Shaping a nanobody against immunity protein 51

The target is immunity protein 51 of a polymorphic toxin system from Acidipropionibacterium. Its site is mostly helical, with aromatic and aliphatic side chains lying among charged ones.

Target sequence: MTEPITVIDFDGGSSVNFDAGTHPADTAVRAAGHEPNGYFWEGLVQYAFPGAEALEMDSEADMFSATGDRAVLEKLAPWLDALLADPDRVSALISQADSDGVEFDD

Starting nanobody: QVQLVESGGGLVQPGGSLRLSCAASGFTFDLYNMNWVRQPPGKGLEWVSAIDSLLSWTYYADSVEGRFTIIRDNDKKMVYLQMTSLKTEDTAVYYCARVKYALEFRNADATKPEGQGTQVTVSS

In silico complex, binder last:
Amino acid sequence: MTEPITVIDFDGGSSVNFDAGTHPADTAVRAAGHEPNGYFWEGLVQYAFPGAEALEMDSEADMFSATGDRAVLEKLAPWLDALLADPDRVSALISQADSDGVEFDD
Amino acid sequence: QVQLVESGGGLVQPGGSLRLSCAASGFTFDLYNMNWVRQPPGKGLEWVSAIDSLLSWTYYADSVEGRFTIIRDNDKKMVYLQMTSLKTEDTAVYYCARVKYALEFRNADATKPEGQGTQVTVSS
């Protein structure tokens, strides 16, 4: 549950993945009226992570998944670790995204 | 209500240095990624640099990487741009801006400056 998110190398590329629904920040997502599934986290990363434009998202309901340049993924992994562990931060980011007109596919 | 006040610009010779400042108020500064963009004379906005809100990762346009450094101070609600090895092509009005959407973060056309900017003129 608390294992660090890491970059995974495979034949043909690199990825960052994590299981949805198992993180402290999930409580903030549900309290905001969203479902903490892979699609929600995809939307939040696209809104808030400055490297997101260089990533290809391939998430499912039960898993976040991003592929792309290894250097960008090496930044994403610790960024997600910090975000997923911080319900107050996630709650504030959702409020910010709502005020900016962002819609989540959760 | 949102205010971003840029300062620190001036006239310098090529090879010189300047430090720009951006004072923020009227929003929750710690939650926003922050950009520097610039508008050269007679041209549109160009993206220069950014700093993320969570871990303070920094990003730079190719034309300024290695010469410019972006810094944020959340306690003081300030963003800085330390510029060195300035060139005549760095002449522009510089603006700080909030990054509204990370997918548009390097896209200066999607950035809407909220302050008056600060003039940097690099001339021999």
């Amino acid at each position: 549950m608390t294992e660090p998110i890491t970059v995974i190398d495979f034949d043909g590329g690199s990825s960052v993945n994590f299981d949805a629904g198992t993180h402290p920040a999930d409580t903030a997502v549900r309290a905001a009226g969203h479902e903490p599934n892979g699609y929600f986290w995809e939307g939040l990363v696209q809104y808030a992570f400055p490297g997101a434009e260089a990533l290809e998202m391939d998430s499912e309901a039960d898993m976040f998944s991003a592929t792309g340049d290894r250097a960008v993924l090496e930044k994403l992994a610790p960024w997600l670790d910090a975000l997923l562990a911080d319900p107050d931060r996630v709650s504030a980011l959702i409020s910010q995204a709502d005020s900016d007109g962002v819609e989540f596919d959760d | 209500q949102v205010q971003l006040v840029e300062s620190g610009g001036g006239l310098v010779q090529p090879g010189g240095s300047l430090r720009l400042s951006c004072a923020a108020s009227g929003f929750t500064f710690d939650l926003y990624n922050m950009n520097w963009v610039r508008q050269p004379p007679g041209k549109g906005l160009e993206w220069v640099s950014a700093i993320d809100s969570l871990l303070s990762w920094t990003y730079y346009a190719d034309s300024v990487e290695g010469r410019f450094t972006i810094i944020r101070d959340n306690d003081k609600k300030m963003v800085y741009l330390q510029m060195t090895s300035l060139k005549t092509e760095d002449t522009a009005v510089y603006y700080c801006a909030r990054v509204k959407y990370a997918l548009e973060f390097r896209n200066a056309d999607a950035t809407k400056p909220e302050g008056q900017g600060t003039q940097v003129t690099v001339s021999s």

All structures here are computed, and each change in binding reflects a model's assessment of the interface, not a measurement. Numbering is sequential along each chain and follows no antibody scheme. Edited residues always belong to the binder.

Problem 1. Leu54 rests against target Trp79, Ala82, Leu83 and Arg89. What does Leu54→Ala do?

Solution. It is predicted to impair binding greatly, and the starting design stays. The binder can no longer be placed reliably, probably because a methyl group cannot fill this largely hydrophobic patch.

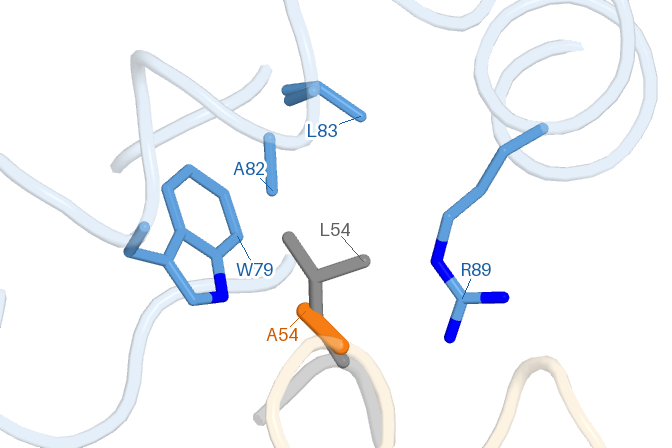
Leu54→Ala, with the old side chain gray, the new one orange, and target Trp79, Ala82, Leu83 and Arg89 blue. Dashes in these pictures mark polar contacts in a single prediction; the description keeps to bonds found in a majority of the models.

Problem 2. Leu31 touches target Arg89 and Ala92, and its backbone hydrogen-bonds to target Gln96. How does Leu31→Thr fare?

Solution. It ranks about the same and is not kept. Threonine gives up Ala92 but still touches Arg89 and bonds to Gln96. A new hydrogen bond from binder Tyr32 to target Asp100 may offset packing lost elsewhere.

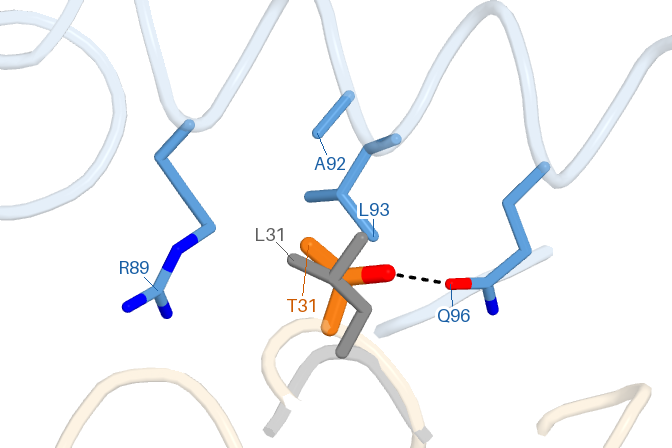
Leu31→Thr beside target Arg89, Ala92, Leu93 and Gln96.

Problem 3. Asp52 lies against target Pro50 and hydrogen-bonds to target Trp79. What follows from Asp52→Thr?

Solution. The variant is a poorer predicted binder, so aspartate stays. There is no dependable pose to inspect, but branched threonine may be unable to reach the tryptophan's ring NH as the carboxylate can.

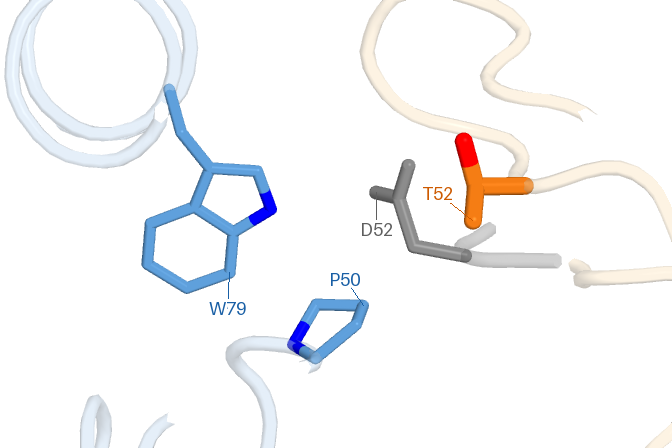
Asp52→Thr beside target Pro50 and Trp79.

Problem 4. Tyr32 leans on target Gln96. Where does Tyr32→Leu rank?

Solution. It ranks far higher and becomes the best design so far. Leucine also touches Gln96, while binder Tyr101 loses target Val102. These contacts do not explain the gain.

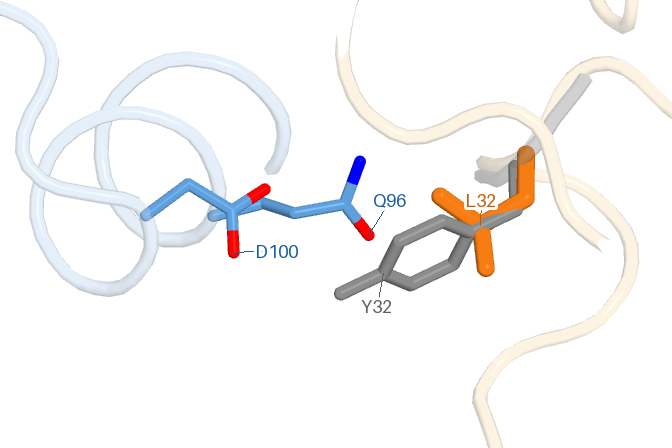
Tyr32→Leu near target Gln96 and Asp100.

Problem 5. Lys100 of the binder sits against Asp100 of the target. What happens with Lys100→Tyr?

Solution. Predicted binding is much impaired, and lysine stays. Tyrosine touches target Tyr47 and Asp100, but binder Tyr59 and Leu103 lose target Gly51 and Ala52, respectively. Removing a positive charge beside an acid may cost more than the ring supplies.

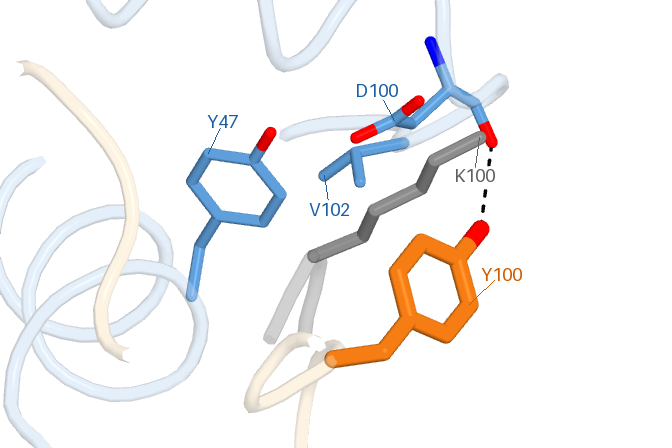
Lys100→Tyr among target Tyr47, Asp100 and Val102.

Problem 6. Tyr59 now spans target Pro50, Gly51 and Lys75. How does Tyr59→Met compare?

Solution. It ranks far lower and is discarded. Methionine retains only Pro50, and amid other shifts binder Trp57 loses its hydrogen bond to the Lys75 backbone. A flexible chain seems a poor substitute for the broad phenol ring.

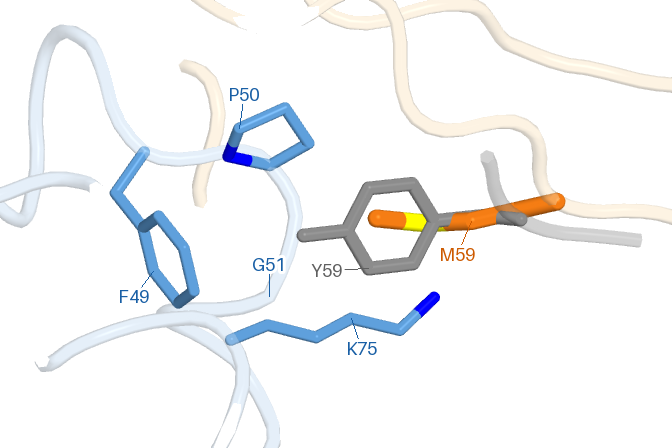
Tyr59→Met beside target Phe49, Pro50, Gly51 and Lys75.

Problem 7. This round returns to Leu54, still against target Trp79, Ala82, Leu83 and Arg89. What does Leu54→Ser do?

Solution. It gives a far poorer predicted binder and is dropped. As with alanine, the binder's placement becomes uncertain, suggesting that the patch needs a sizeable nonpolar side chain.

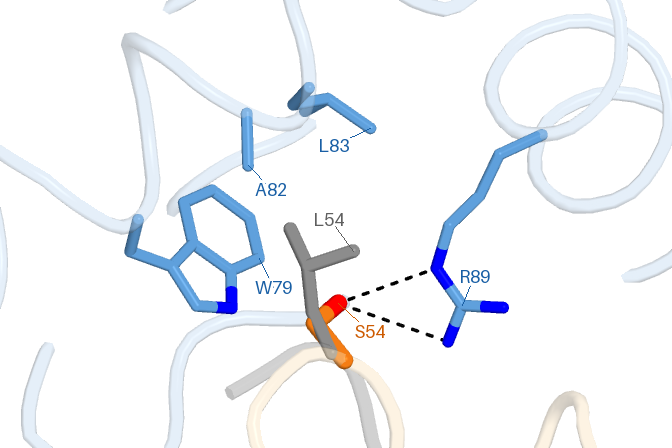
Leu54→Ser facing target Trp79, Ala82, Leu83 and Arg89.

Problem 8. Leu103 touches target Gln46, Ala52 and Glu53 and shares a backbone hydrogen bond with Gln46, while Lys112 has no lasting target contact. What comes of Leu103→Ile with Lys112→Asp?

Solution. The pair is predicted to improve binding, and both edits enter the best design so far. Isoleucine keeps all but the Ala52 contact, and Asp112 finds no stable partner on the target. Binder Arg98 gains a salt bridge to target Asp100, binder Leu31 meets target Arg89, and binder Leu32 eases off target Gln96. The bridge may help, but neither edit can be credited alone.

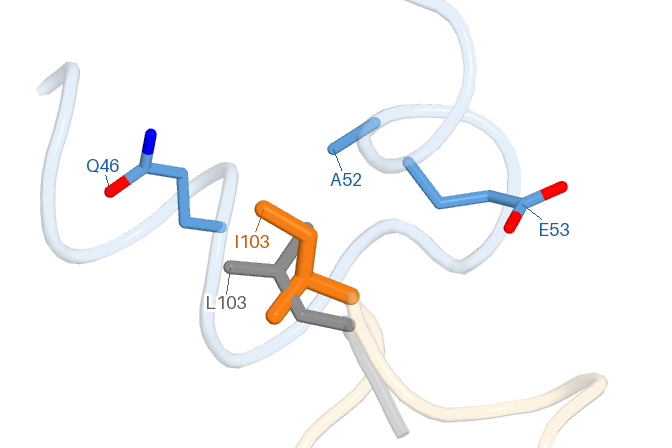
Leu103→Ile beside target Gln46, Ala52 and Glu53.

Problem 9. Leu55 lies over target Pro78 and Trp79. Where does Leu55→Ile rank?

Solution. It ranks far lower, so leucine stays. Isoleucine touches the same residues, leaving the drop unexplained by contacts. Branching nearer the backbone may fit this loop badly.

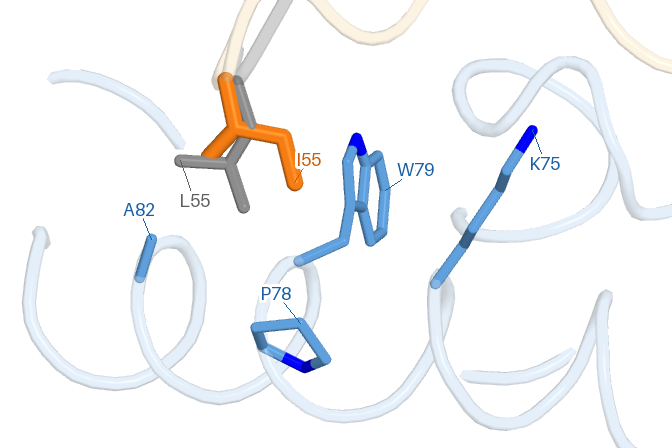
Leu55→Ile near target Lys75, Pro78, Trp79 and Ala82.

Problem 10. Ser53 hydrogen-bonds to target Arg89 through both backbone and side chain. What is the effect of Ser53→Ala?

Solution. Predicted binding is essentially unchanged, and serine is retained. Alanine preserves the backbone bond, which suggests that the hydroxyl adds little.

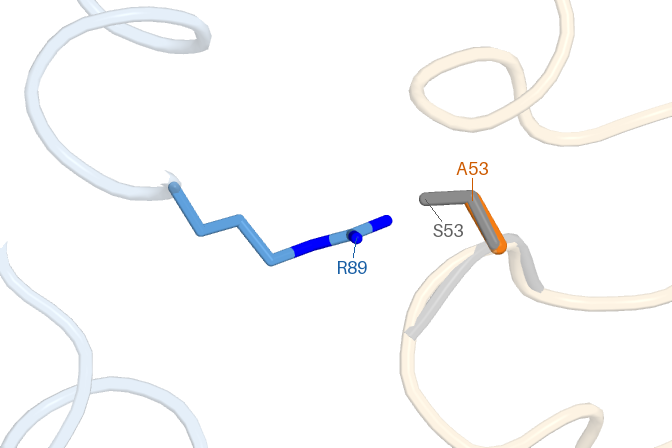
Ser53→Ala beside target Arg89.

Problem 11. Asn33 hydrogen-bonds to the backbone of target Ala48 and touches target Pro50, while Leu55 covers target Pro78 and Trp79. How do Asn33→Ile and Leu55→Asn fare together?

Solution. They are predicted to impair binding severely, and neither is kept. Ile33 retains only Pro50, Asn55 merely grazes target Lys75 and Trp79, and binder Asp52 loses its bond to Trp79. Either edit could be responsible, since one removes a hydrogen-bonding group and the other puts an amide on a nonpolar surface.

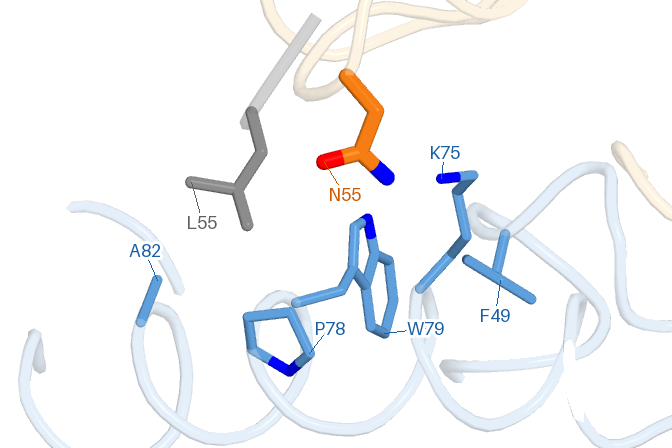
Leu55→Asn near target Lys75, Pro78 and Trp79.

Problem 12. Leu32 now only brushes target Gln96, while Tyr59 covers target Pro50, Gly51 and Lys75. What do Leu32→Glu and Tyr59→His do?

Solution. The variant ranks far lower and is set aside. Glu32 hardly reaches Gln96, His59 holds only Pro50, and binder Arg98 loses its salt bridge to target Asp100. Histidine repeats methionine's loss of coverage, and glutamate may repel Asp100, but the effects cannot be separated.

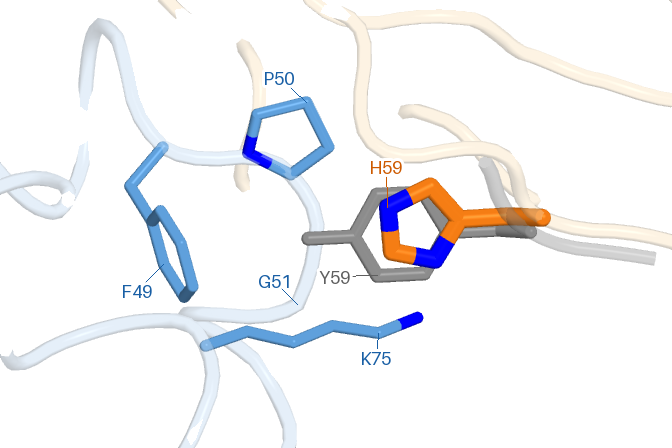
Tyr59→His beside target Phe49, Pro50, Gly51 and Lys75.

Problem 13. Ala102 shares a backbone hydrogen bond with target Tyr47 and touches target Ala48, Phe49 and Pro50. What follows from Ala102→Arg?

Solution. The result is a much poorer predicted binder, so alanine stays. Arginine only skims target Gln46 and Glu53, and binder residues 102 and 103 both lose their backbone bonds to the target. Its bulk probably forces the chains apart.

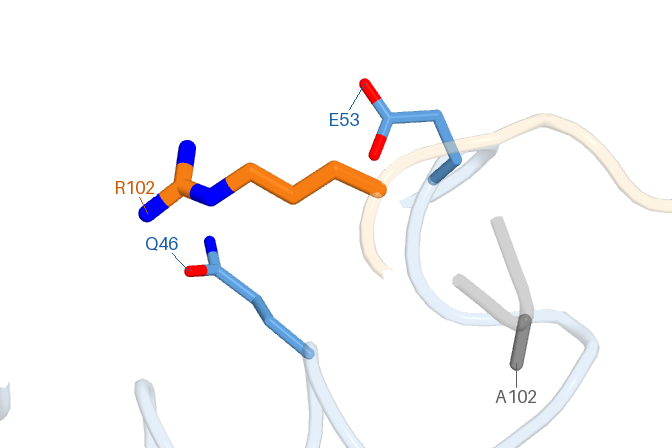
Ala102→Arg near target Gln46 and Glu53, with the old binder laid onto the new pose.

Problem 14. Arg106 lies along target Glu53 and forms a salt bridge with it. How does Arg106→Gly compare?

Solution. It ranks far lower and is dropped. Glycine makes no lasting target contact, and binder Trp57 and Thr58 lose hydrogen bonds to target Lys75. The charge pair may steady the wider interface, and glycine may also loosen the loop.

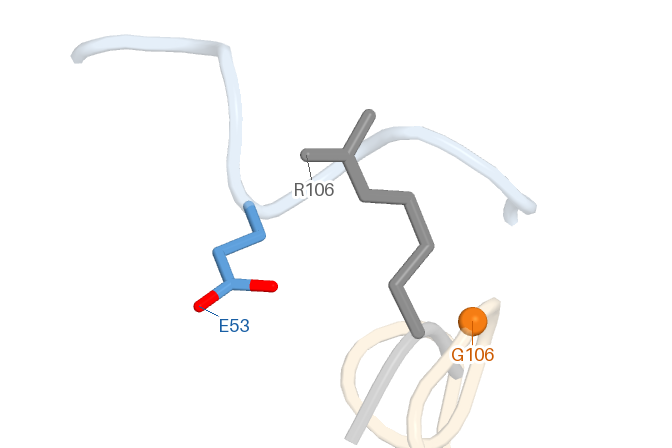
Arg106→Gly opposite target Glu53.

Problem 15. Ser53 hydrogen-bonds to target Arg89, and Leu54 contacts target Trp79, Ala82, Leu83 and Arg89. What happens with Ser53→Asp and Leu54→Met?

Solution. Predicted binding is greatly impaired, and both edits are discarded. Asp53 trades the hydrogen bonds for a salt bridge to Arg89, Met54 keeps leucine's partners, and binder Tyr59 loses target Lys75. The lost backbone bond or methionine's different shape may outweigh the new charge pair.

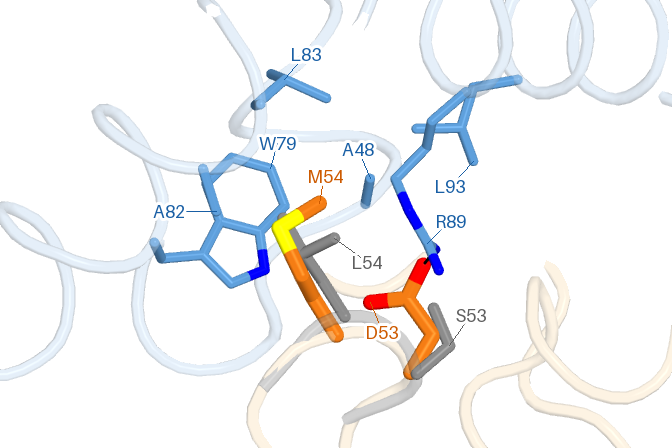
Ser53→Asp and Leu54→Met near target Trp79, Ala82, Leu83 and Arg89.

Problem 16. Trp57 rests on target Lys75 and hydrogen-bonds to its backbone, while Arg106 pairs with target Glu53. Where does Trp57→Phe with Arg106→Glu rank?

Solution. It ranks lower and is not kept. Phe57 touches target Lys75 and Pro78 but has no ring NH to donate, and Glu106 has no settled target contact. The missing hydrogen bond and the reversed charge could each contribute.

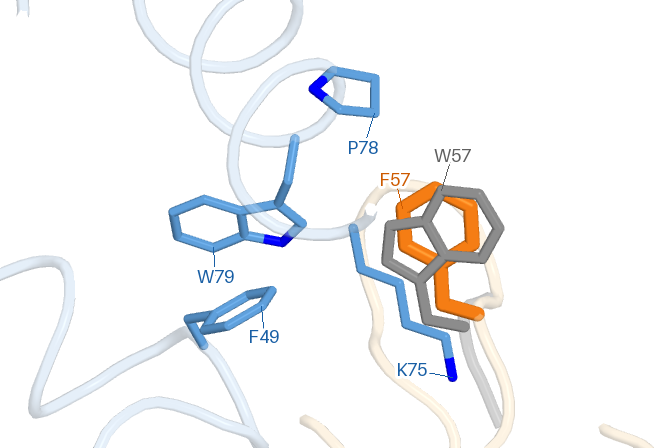
Trp57→Phe among target Phe49, Lys75, Pro78 and Trp79.

Problem 17. Leu32 makes glancing contact with target Gln96. What does Leu32→Arg do?

Solution. It yields a better predicted binder and is kept. Arginine lies against Gln96 and forms a salt bridge with target Asp100, replacing the one from binder Arg98. Binder Leu31 gains contact with target Leu93 and a backbone bond to Gln96. Length and positive charge probably suit this spot, though charge cannot explain leucine's earlier advantage over tyrosine.

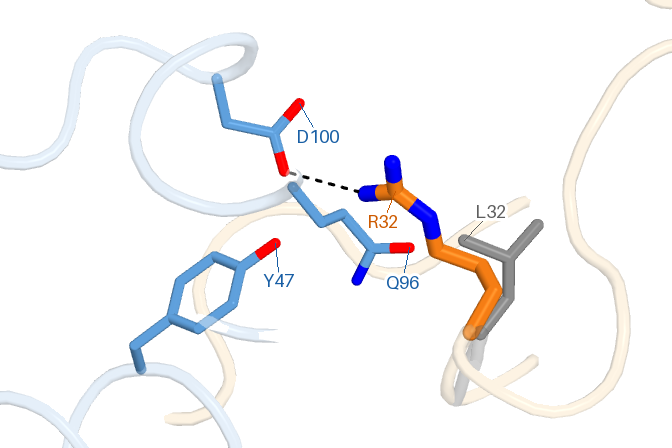
Leu32→Arg near target Tyr47, Gln96 and Asp100.

The best design overall carries Tyr32→Arg, Leu103→Ile and Lys112→Asp. It ranks far higher than the start, and its interface is predicted with confidence.

Final sequence: QVQLVESGGGLVQPGGSLRLSCAASGFTFDLRNMNWVRQPPGKGLEWVSAIDSLLSWTYYADSVEGRFTIIRDNDKKMVYLQMTSLKTEDTAVYYCARVKYAIEFRNADATDPEGQGTQVTVSS

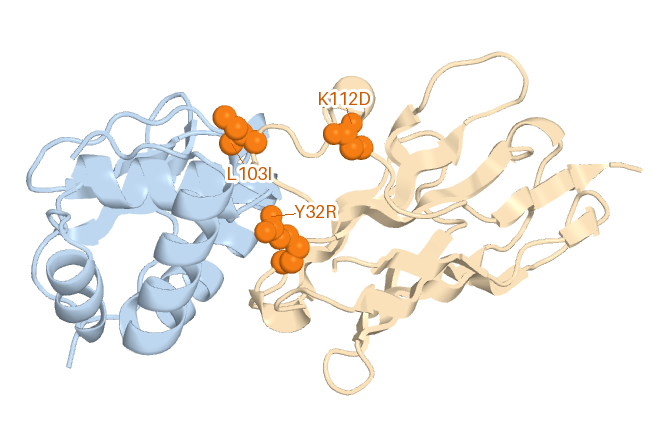
The final complex, with the target pale blue, the binder pale orange, and side chains that differ from the start as orange spheres.

For this target, the predictions favor leucines at binder positions 54 and 55, covering the nonpolar surface around target Trp79, with binder Asp52 hydrogen-bonding to that ring. They favor tyrosine at 59, across target Pro50, Gly51 and Lys75, and a small residue at 102, where the two backbones meet. Ile103 and Asp112 are supported only as a pair.

The predictions also favor positive side chains facing the target's acids: binder Arg32 and Lys100 by target Asp100, and binder Arg106 by target Glu53. Threonine at 31 and alanine at 53 appear tolerated. The edits to avoid are those that shrink binder Leu54, reshape Leu55 or Tyr59, crowd position 102, or remove the charges at 52, 100 and 106.